# Fitting an antibody Fv to a DUF2513 domain-containing protein

The antibody covers a patch of helices and adjoining loop on its target, a DUF2513 domain-containing protein. This surface mixes acidic side chains with leucines, phenylalanines and exposed backbone.

Target sequence: MTIAGYIKQRFSYIGEMSDVGASDFALDFGFNADKEASTEDKKLIGTLIDGFIEKNILHPTSVDESGFSASWSVDSIKTHIKLLLKKYGIDLNEETAAIVGLSVIKDVSDIW

Starting antibody: VH: EVTLKESGPALVKPTQTLTLTCTFSGFSLSKPFVQVGWIRQPPGKALEWLANIGPNDDKYYNPSLKNRLTISKDTSKNQVVLTMTNMDPVDTATYYCARVRFRIFDVWGQGTMVTVSS VL: DIQMTQSPSSLSASVGDRVTITCLASEDIDDKLAWYQQKPGKAPKLLIYAASDLQSGVPSRFSGSGSGTDYTLTISSLQPEDFATYYCQQGRTLPYTFGGGTKVEIK

This is the structural model for those sequences.
Amino acid sequence: MTIAGYIKQRFSYIGEMSDVGASDFALDFGFNADKEASTEDKKLIGTLIDGFIEKNILHPTSVDESGFSASWSVDSIKTHIKLLLKKYGIDLNEETAAIVGLSVIKDVSDIW
Amino acid sequence: EVTLKESGPALVKPTQTLTLTCTFSGFSLSKPFVQVGWIRQPPGKALEWLANIGPNDDKYYNPSLKNRLTISKDTSKNQVVLTMTNMDPVDTATYYCARVRFRIFDVWGQGTMVTVSS
Amino acid sequence: DIQMTQSPSSLSASVGDRVTITCLASEDIDDKLAWYQQKPGKAPKLLIYAASDLQSGVPSRFSGSGSGTDYTLTISSLQPEDFATYYCQQGRTLPYTFGGGTKVEIK
């Protein structure tokens, strides 16, 4: 399993990540996306992804993505989550979308 | 505060091997997700990326120089080492080490000038 | 390799002027673009990352814009300390490549 493949697998419980998104995630954090993931790679990347999802997607009110911002309004938080999902090509499943307040989007032009 | 400092010879003869060391203060190379790169700049010219070393000792080289470059990390000394073989006068440049975050170089060393001449 | 073409190669401007520097990528780099400032005899300093995001401690007179292949660095009101050479850099694909630089001279 490549590093990009492992990243997709670790994100799968919140939704589907695109191949390009998994590659971009790997490269942003200094990993070779196409390399075979070693046991040590999986341990390090697993810890990274668990922290990333918790702090940037599930609980962003007190989390600073890459250290750039410390506090946001509720609308700014939702906008930040949408930008991250777009950046890494993540299509949230219904359960996660409901948890983060993005479910039941009927008018795409108003959301994106 | 994070700082980086390059060290190595100021003068190298053609065909010799250059060894440069980057010493870090204010963070540990043993921490996860640390990535360090080397960039050079010939006098009066643009910057050229050389190599990166990432987590779990992953290494990336500029393809135009791949057979000449070796990058390594010594976490016990908090250092990154770049070796460049078969030096030529066209390799005369200032050599920088830098911290890499999100595929960009956010903290730079002061640079070290390397002159290659007979 | 992605080629980065900066223009102009040099310019002269007065304090208070609005300065615009452009960077053209040979293919779409998806906002994976940084801008650096380099003063004579000094190391480069990161100004802008992700095409438009301002690095901490950088004055707000600096801004980045653009998308796809076309990117712009703007200095809204040039200051005497802005005399420097400016470089763009793409982080989309290896090898990471830099523009040729734009030297900004104060009249």
């Amino acid at each position: 399993m490549t590093i990009a493949g492992y990243i997709k697998q670790r994100f799968s419980y919140i939704g589907e990540m695109s191949d390009v998104g998994a590659s971009d995630f790997a490269l942003d954090f200094g990993f070779n996306a196409d390399k075979e993931a070693s046991t040590e790679d999986k341990k390090l990347i697993g810890t990274l992804i668990d922290g990333f999802i918790e702090k940037n997607i599930l609980h962003p009110t007190s989390v600073d993505e890459s250290g750039f911002s410390a506090s946001w309004s509720v609308d700014s938080i939702k906008t930040h989550i949408k930008l991250l999902l777009k950046k890494y090509g993540i299509d949230l499943n219904e359960e996660t979308a409901a948890i983060v307040g993005l479910s039941v989007i009927k008018d795409v032009s108003d959301i994106w | 505060e994070v700082t980086l400092k390059e060290s190595g010879p100021a003068l190298v003869k053609p065909t010799q091997t250059l060894t440069l060391t980057c010493t870090f203060s204010g963070f540990s190379l043993s921490k996860p997700f640390v990535q360090v790169g080397w960039i050079r700049q010939p006098p009066g010219k643009a910057l050229e990326w050389l190599a990166n070393i990432g987590p779990n000792d992953d290494k990336y080289y500029n393809p135009s120089l791949k057979n000449r470059l070796t990058i390594s990390k010594d976490t016990s000394k908090n250092q990154v080492v770049l070796t460049m073989t078969n030096m030529d006068p066209v390799d005369t440049a200032t050599y920088y080490c830098a911290r890499v975050r999100f595929r960009i170089f956010d903290v730079w060393g002061q640079g070290t000038m390397v002159t290659v001449s007979s | 390799d992605i080629q980065m073409t900066q223009s102009p190669s040099s310019l002269s401007a007065s304090v208070g002027d609005r300065v615009t520097i452009t960077c053209l990528a040979s293919e779409d780099i998806d906002d994976k673009l940084a801008w650096y400032q380099q003063k004579p005899g000094k190391a480069p300093k990161l100004l802008i990352y992700a095409a438009s995001d301002l690095q901490s401690g950088v004055p707000s007179r600096f801004s980045g814009s653009g998308s796809g292949t076309d990117y712009t660095l703007t200095i809204s009101s040039l200051q005497p300390e802005d005399f420097a050479t400016y470089y763009c850099q793409q982080g989309r694909t290896l090898p990471y490549t830099f523009g040729g630089g734009t030297k900004v001279e104060i009249k």

All structures and binding changes here come from computer prediction rather than measurement. Each mutant is compared with the parent sequence, meaning the best design so far. Numbering runs sequentially along each chain and follows no antibody scheme.

## Heavy-chain R to A at position 103

Predicted gain, loss or no change from this swap?

Result: A large loss. In the parent, this CDR-H3 arginine forms salt bridges with target D24 and D28 and rests against L27 and D28. With alanine, no reliable binding arrangement emerges, suggesting that this acidic patch needs a long, positive partner.

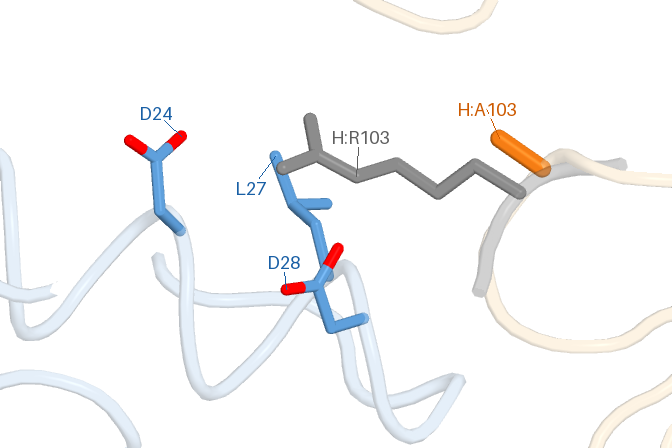
Heavy-chain R (gray) to A (orange) at position 103 is overlaid on the parent's pose beside target D24, L27 and D28 (blue). The close-ups each come from a single predicted structure, whose polar contacts are dashed; the discussion ignores those that don't recur across predictions.

## Heavy-chain P to F at position 32 and P to L at position 55

Would these swaps likely compromise the antibody's predicted hold on the target?

Result: Yes, severely. Heavy-chain P32 in CDR-H1 only grazes target L44, while heavy-chain P55 in CDR-H2 lies against target G30 and F31. The mutant cannot be placed with confidence. Replacing rigid prolines with bulkier residues may reshape the loops, but neither swap can be blamed alone.

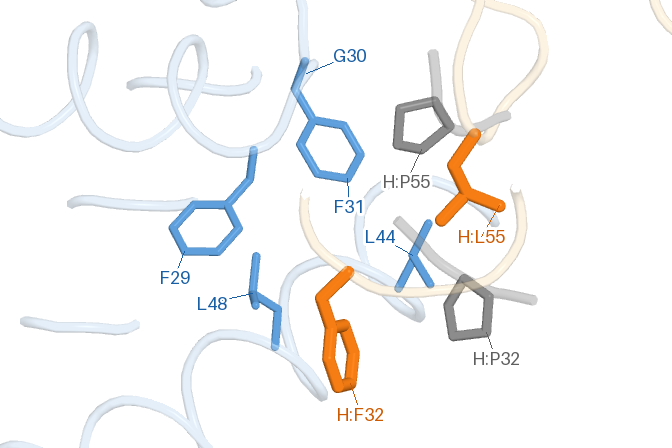
Heavy-chain P to F at position 32 and P to L at position 55 are overlaid on the parent's pose near target G30, F31 and L44.

## Heavy-chain P to E at position 55

True or false: this mutant is predicted to bind less tightly than the parent sequence.

Result: True, by a wide margin. The proline's fit against target G30 and F31 gives way to an uncertain pose. A flexible, charged glutamate probably suits this largely nonpolar spot poorly.

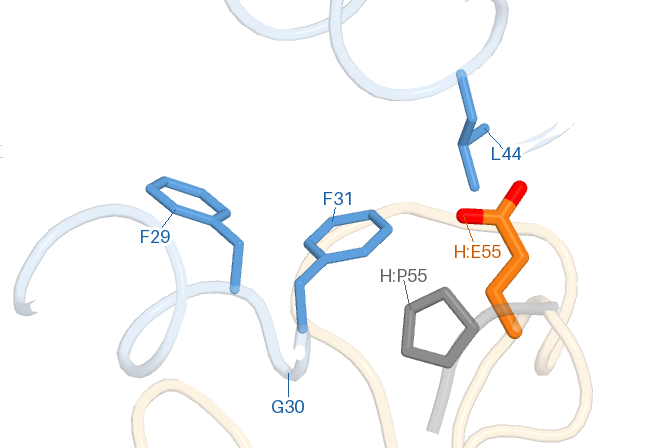
Heavy-chain P to E at position 55 is overlaid on the parent's pose near target G30 and F31.

## Light-chain R to E at position 92

What happens to predicted binding after this CDR-L3 swap?

Result: It stays about level, and the parent is kept. A salt bridge with target D24 becomes a close pairing of negative charges. That would normally be unfavorable, so the bridge apparently contributes little overall.

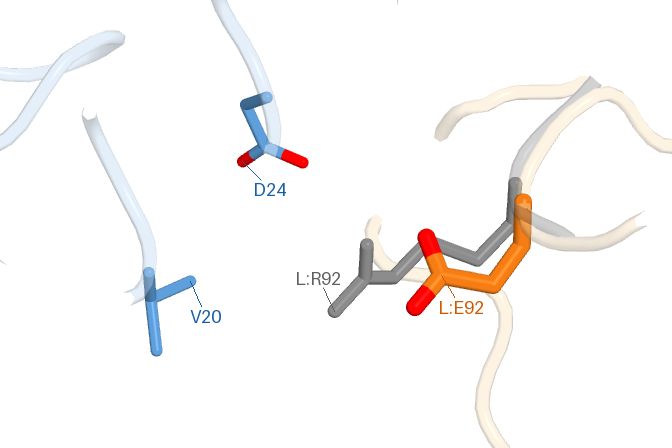
Light-chain R to E at position 92 is shown with target V20 and D24.

## Heavy-chain D to V at position 58

You need predicted binding at least as good as the parent's. Does this mutant clear that bar?

Result: No, it falls far short. The CDR-H2 aspartate forms a salt bridge with target K35, although it also sits near the like-charged D41. Valine yields no dependable pose, perhaps because its branched, nonpolar side chain offers these polar neighbors no partner.

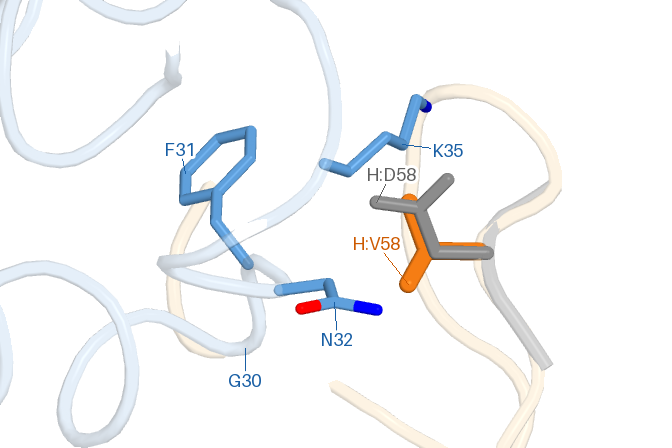
Heavy-chain D to V at position 58 is overlaid on the parent's pose near target F31, N32 and K35.

## Heavy-chain Q to S at position 35 and Y to H at position 60

Is the antibody predicted to bind worse after these swaps?

Result: No, about the same, and neither is kept. Heavy-chain position 35 in CDR-H1 only skims the target with either residue. In CDR-H2, histidine still rests on target N32 but lacks the tyrosine's packing on G30 and its hydrogen bonds to the G30 and N32 backbone. Heavy-chain D58 may compensate by meeting target F31 and bonding to the N32 backbone.

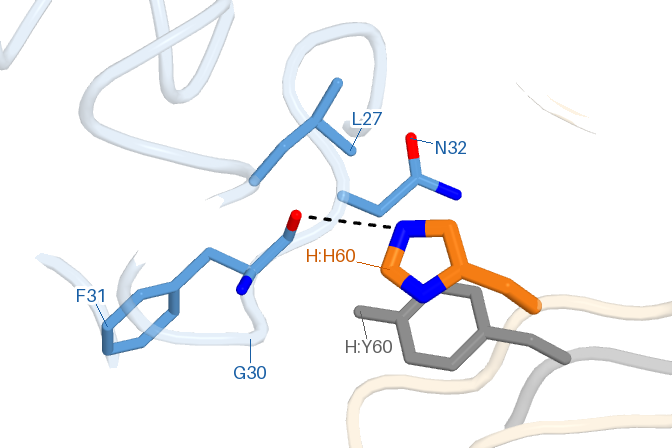
Heavy-chain Y to H at position 60 is shown with target G30, F31 and N32.

## Heavy-chain R to E at position 101

Predicted gain, loss or no change from this charge reversal?

Result: Essentially no change, so the parent stays. Neither residue makes lasting contact with the target from this CDR-H3 position, which probably explains the tolerance. Elsewhere, heavy-chain D58 gains a hydrogen bond to the backbone of target N32.

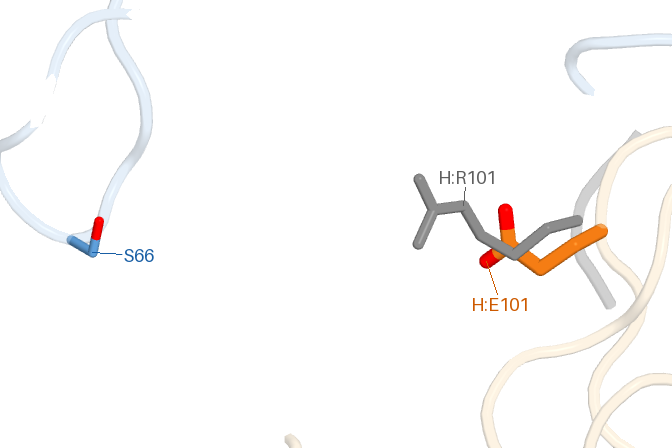
Heavy-chain R to E at position 101 is shown with target S66.

## Heavy-chain P to G at position 55

Would this swap likely compromise the modelled hold on the target?

Result: Yes, severely. Glycine removes the ring that lies against target G30 and F31, and the complex has no convincing arrangement. Since glutamate also fares badly, proline's particular shape and stiffness seem to matter.

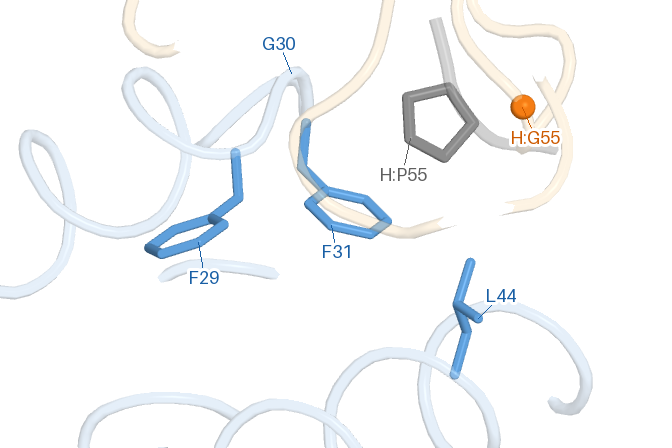
Heavy-chain P to G at position 55 is overlaid on the parent's pose near target G30 and F31.

## Heavy-chain G to N at position 54

True or false: this mutant is predicted to bind less tightly than the parent sequence.

Result: False; the two are roughly equal, and the parent stays. Where the CDR-H2 glycine brushes target G30, asparagine presses against it and hydrogen-bonds to its backbone. The pose shifts, however. Heavy-chain N56 reaches target F31 but loses its bond to the E40 backbone, and heavy-chain Y60 loses its bond to target G30. The gains and losses plausibly cancel.

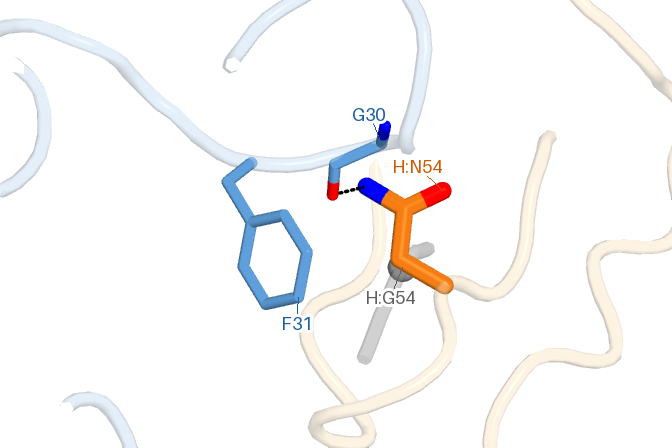
Heavy-chain G to N at position 54 is shown with target G30 and F31.

## Heavy-chain F to Y at position 33 and F to M at position 102

What happens to predicted binding in this mutant?

Result: It goes up, and both swaps enter the parent sequence. In CDR-H1, tyrosine preserves the packing against target L44 and L48, adds F31, and hydrogen-bonds to the L44 backbone. In CDR-H3, methionine lies against target D28, where phenylalanine meets both D28 and F29. The tyrosine hydroxyl is an appealing explanation, but the paired swaps leave the credit unresolved.

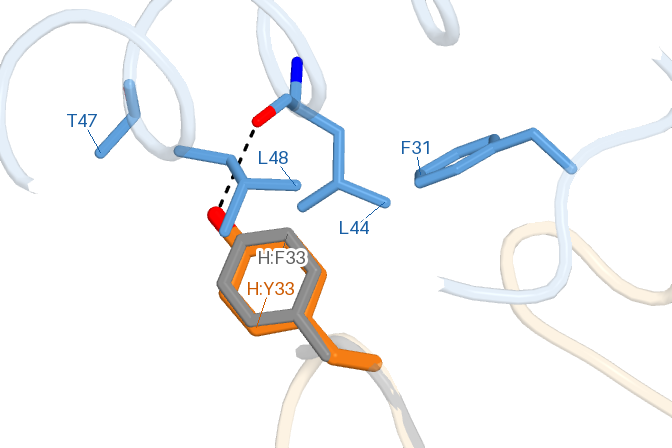
Heavy-chain F to Y at position 33 is shown with target F31, L44 and L48.

## Light-chain R to K at position 92

You need to match the new parent's predicted binding. Does this mutant clear that bar?

Result: Yes, and surpasses it, becoming the parent. The salt bridge with target D24 disappears, and lysine finds no lasting contact. Meanwhile, heavy-chain N56 settles against target F31, and heavy-chain D58 is no longer close to target D41. The benefit may be indirect, since the local contacts do not explain it.

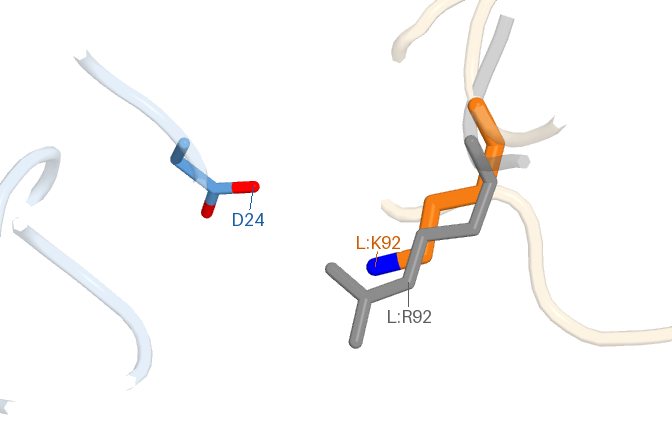
Light-chain R to K at position 92 is shown with target D24.

## Heavy-chain D to H at position 58

Is the antibody predicted to bind worse after this swap?

Result: No, far better, and the swap is carried forward. Aspartate's packing and salt bridge with target K35 are exchanged for histidine's packing against F31, N32 and D41, with hydrogen bonds to D41 and the N32 backbone. A compact polar ring probably suits this site because it can both pack and bond without bringing negative charge near D41. Heavy-chain Q35 also engages target D28, F29 and G30, although heavy-chain Y60 loses its bond to target G30.

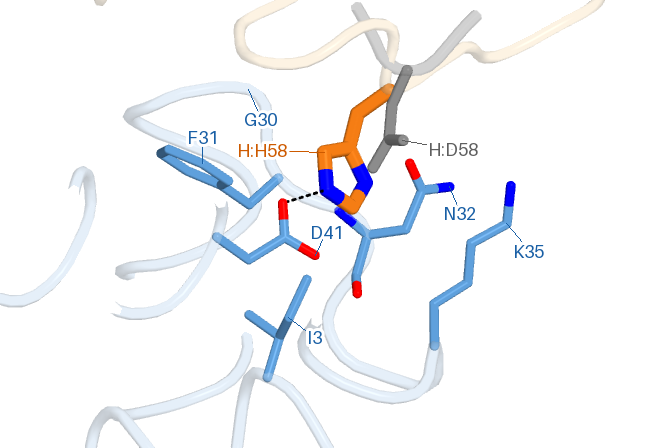
Heavy-chain D to H at position 58 is shown with target F31, N32, K35 and D41.

## Heavy-chain P to F at position 32 and light-chain K to Y at position 92

Predicted gain, loss or no change from this pair?

Result: A large loss. Heavy-chain position 32 gives up its faint contact with target L44, light-chain position 92 grazes target L27 either way, and heavy-chain Q35 slips off target F29. These small changes hardly explain the drop. Both mutants carrying heavy-chain F32 fare badly, but neither isolates it.

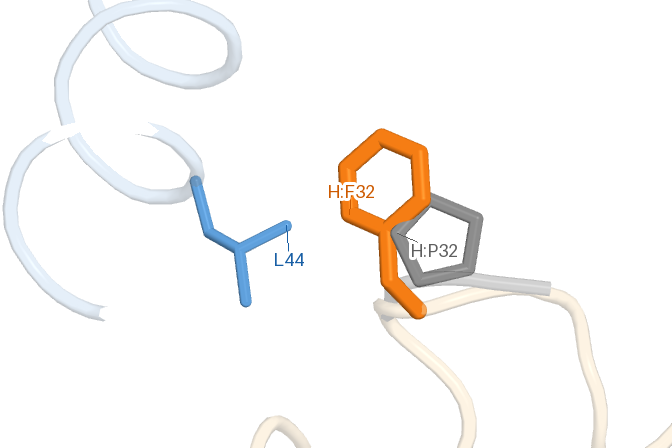
Heavy-chain P to F at position 32 is shown with target L44.

## Heavy-chain K to G at position 59

Would this CDR-H2 swap likely compromise the predicted hold?

Result: Yes, greatly. The lysine's backbone hydrogen-bonds to target N32, whereas glycine hardly reaches it. Neighboring heavy-chain Y60 gains contact with target G30 but loses its packing against N32 and its bonds to the F31 and N32 backbone. Glycine's flexibility may loosen the whole segment, so even a backbone contact can depend on the side chain.

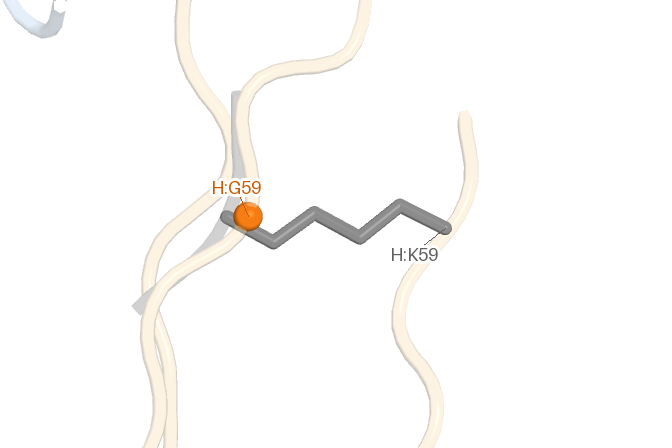
Heavy-chain K to G at position 59 is shown with no target residue near enough to draw.

## Heavy-chain Y to V at position 33

True or false: this mutant is predicted to bind less tightly than the parent sequence.

Result: True. Valine still meets target L44 and L48 but lacks tyrosine's hydrogen bonds to their backbone. Heavy-chain Q35 also loses target D28 and F29, while heavy-chain N56 trades a bond to target S38 for one to E40. Nonpolar contact alone seems insufficient to replace tyrosine, even with heavy-chain P32 now resting on target L44.

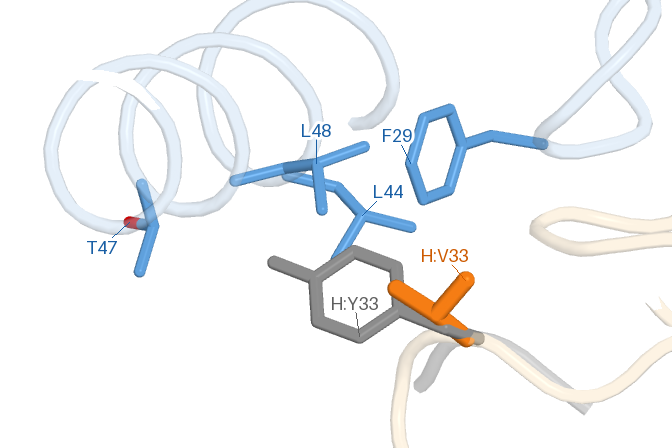
Heavy-chain Y to V at position 33 is shown with target F29, L44 and L48.

## Heavy-chain P to A at position 55 and H to D at position 58

What happens to predicted binding with these swaps?

Result: It drops sharply. Alanine keeps contact with target F31 and exchanges packing on G30 for a backbone hydrogen bond. Aspartate retains the bond to target N32 and regains the K35 salt bridge, but it loses histidine's packing and puts negative charge beside D41. Undoing the earlier histidine gain could explain much of the drop, leaving alanine's share unknown.

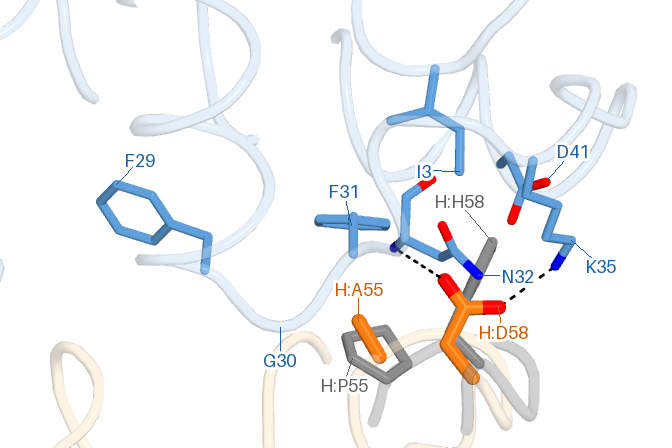
Heavy-chain P to A at position 55 and H to D at position 58 are shown with target G30, F31, N32, K35 and D41.

## Heavy-chain H to W at position 58 and light-chain K to E at position 32

You need predicted binding no weaker than the parent's. Does this mutant qualify?

Result: No, it falls far short. No trustworthy pose emerges. Tryptophan may be too large for histidine's place among target F31, N32 and D41. Light-chain K32 in CDR-L1 has no lasting target contact, but an indirect effect of reversing its charge remains possible.

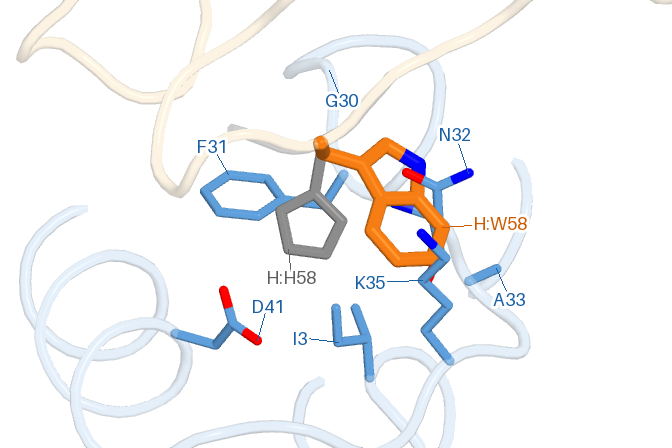
Heavy-chain H to W at position 58 is overlaid on the parent's pose near target F31, N32 and D41.

## What this target wants from a binder

The best design carries heavy-chain F to Y at position 33, D to H at position 58 and F to M at position 102, plus light-chain R to K at position 92. It is predicted to bind far better than the starting antibody, with a confidently modelled interface.

Final antibody: VH: EVTLKESGPALVKPTQTLTLTCTFSGFSLSKPYVQVGWIRQPPGKALEWLANIGPNDHKYYNPSLKNRLTISKDTSKNQVVLTMTNMDPVDTATYYCARVRMRIFDVWGQGTMVTVSS VL: DIQMTQSPSSLSASVGDRVTITCLASEDIDDKLAWYQQKPGKAPKLLIYAASDLQSGVPSRFSGSGSGTDYTLTISSLQPEDFATYYCQQGKTLPYTFGGGTKVEIK

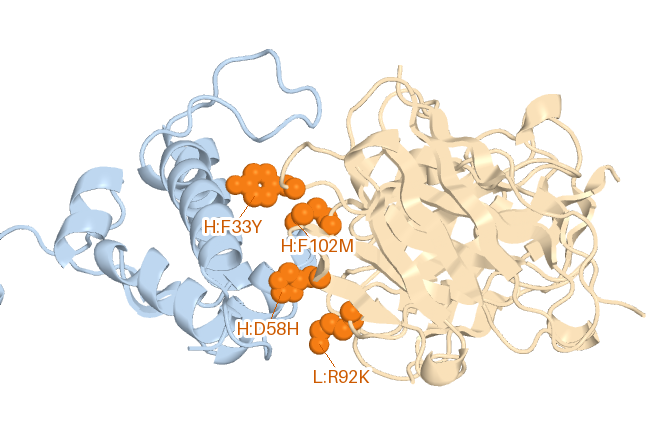
The final complex shows the target in pale blue and the antibody in pale orange, with side chains that differ from the start as orange spheres.

The predictions favor an interface carried by the heavy chain. Heavy-chain R103 supplies a long, positive side chain for target D24 and D28, with heavy-chain M102 packing alongside. Heavy-chain Y33 offers target L44 and L48 an aromatic ring that can also bond to their backbone.

Along the target loop from G30 to N32, the predictions favor a rigid proline at heavy-chain position 55 and a compact, hydrogen-bonding histidine at 58, which also reaches target D41. Heavy-chain Q35, N56, K59 and Y60 add hydrogen bonds, many to the target's backbone. At light-chain position 92, lysine is preferred to arginine, and a salt bridge appears unnecessary.

The predictions argue against trimming heavy-chain R103 or Y33, replacing heavy-chain P55, or putting glycine at heavy-chain position 59. At heavy-chain position 58, aspartate and valine are both poorer choices than histidine. Tryptophan there and phenylalanine at heavy-chain position 32 are also suspect, although each appears only alongside another swap.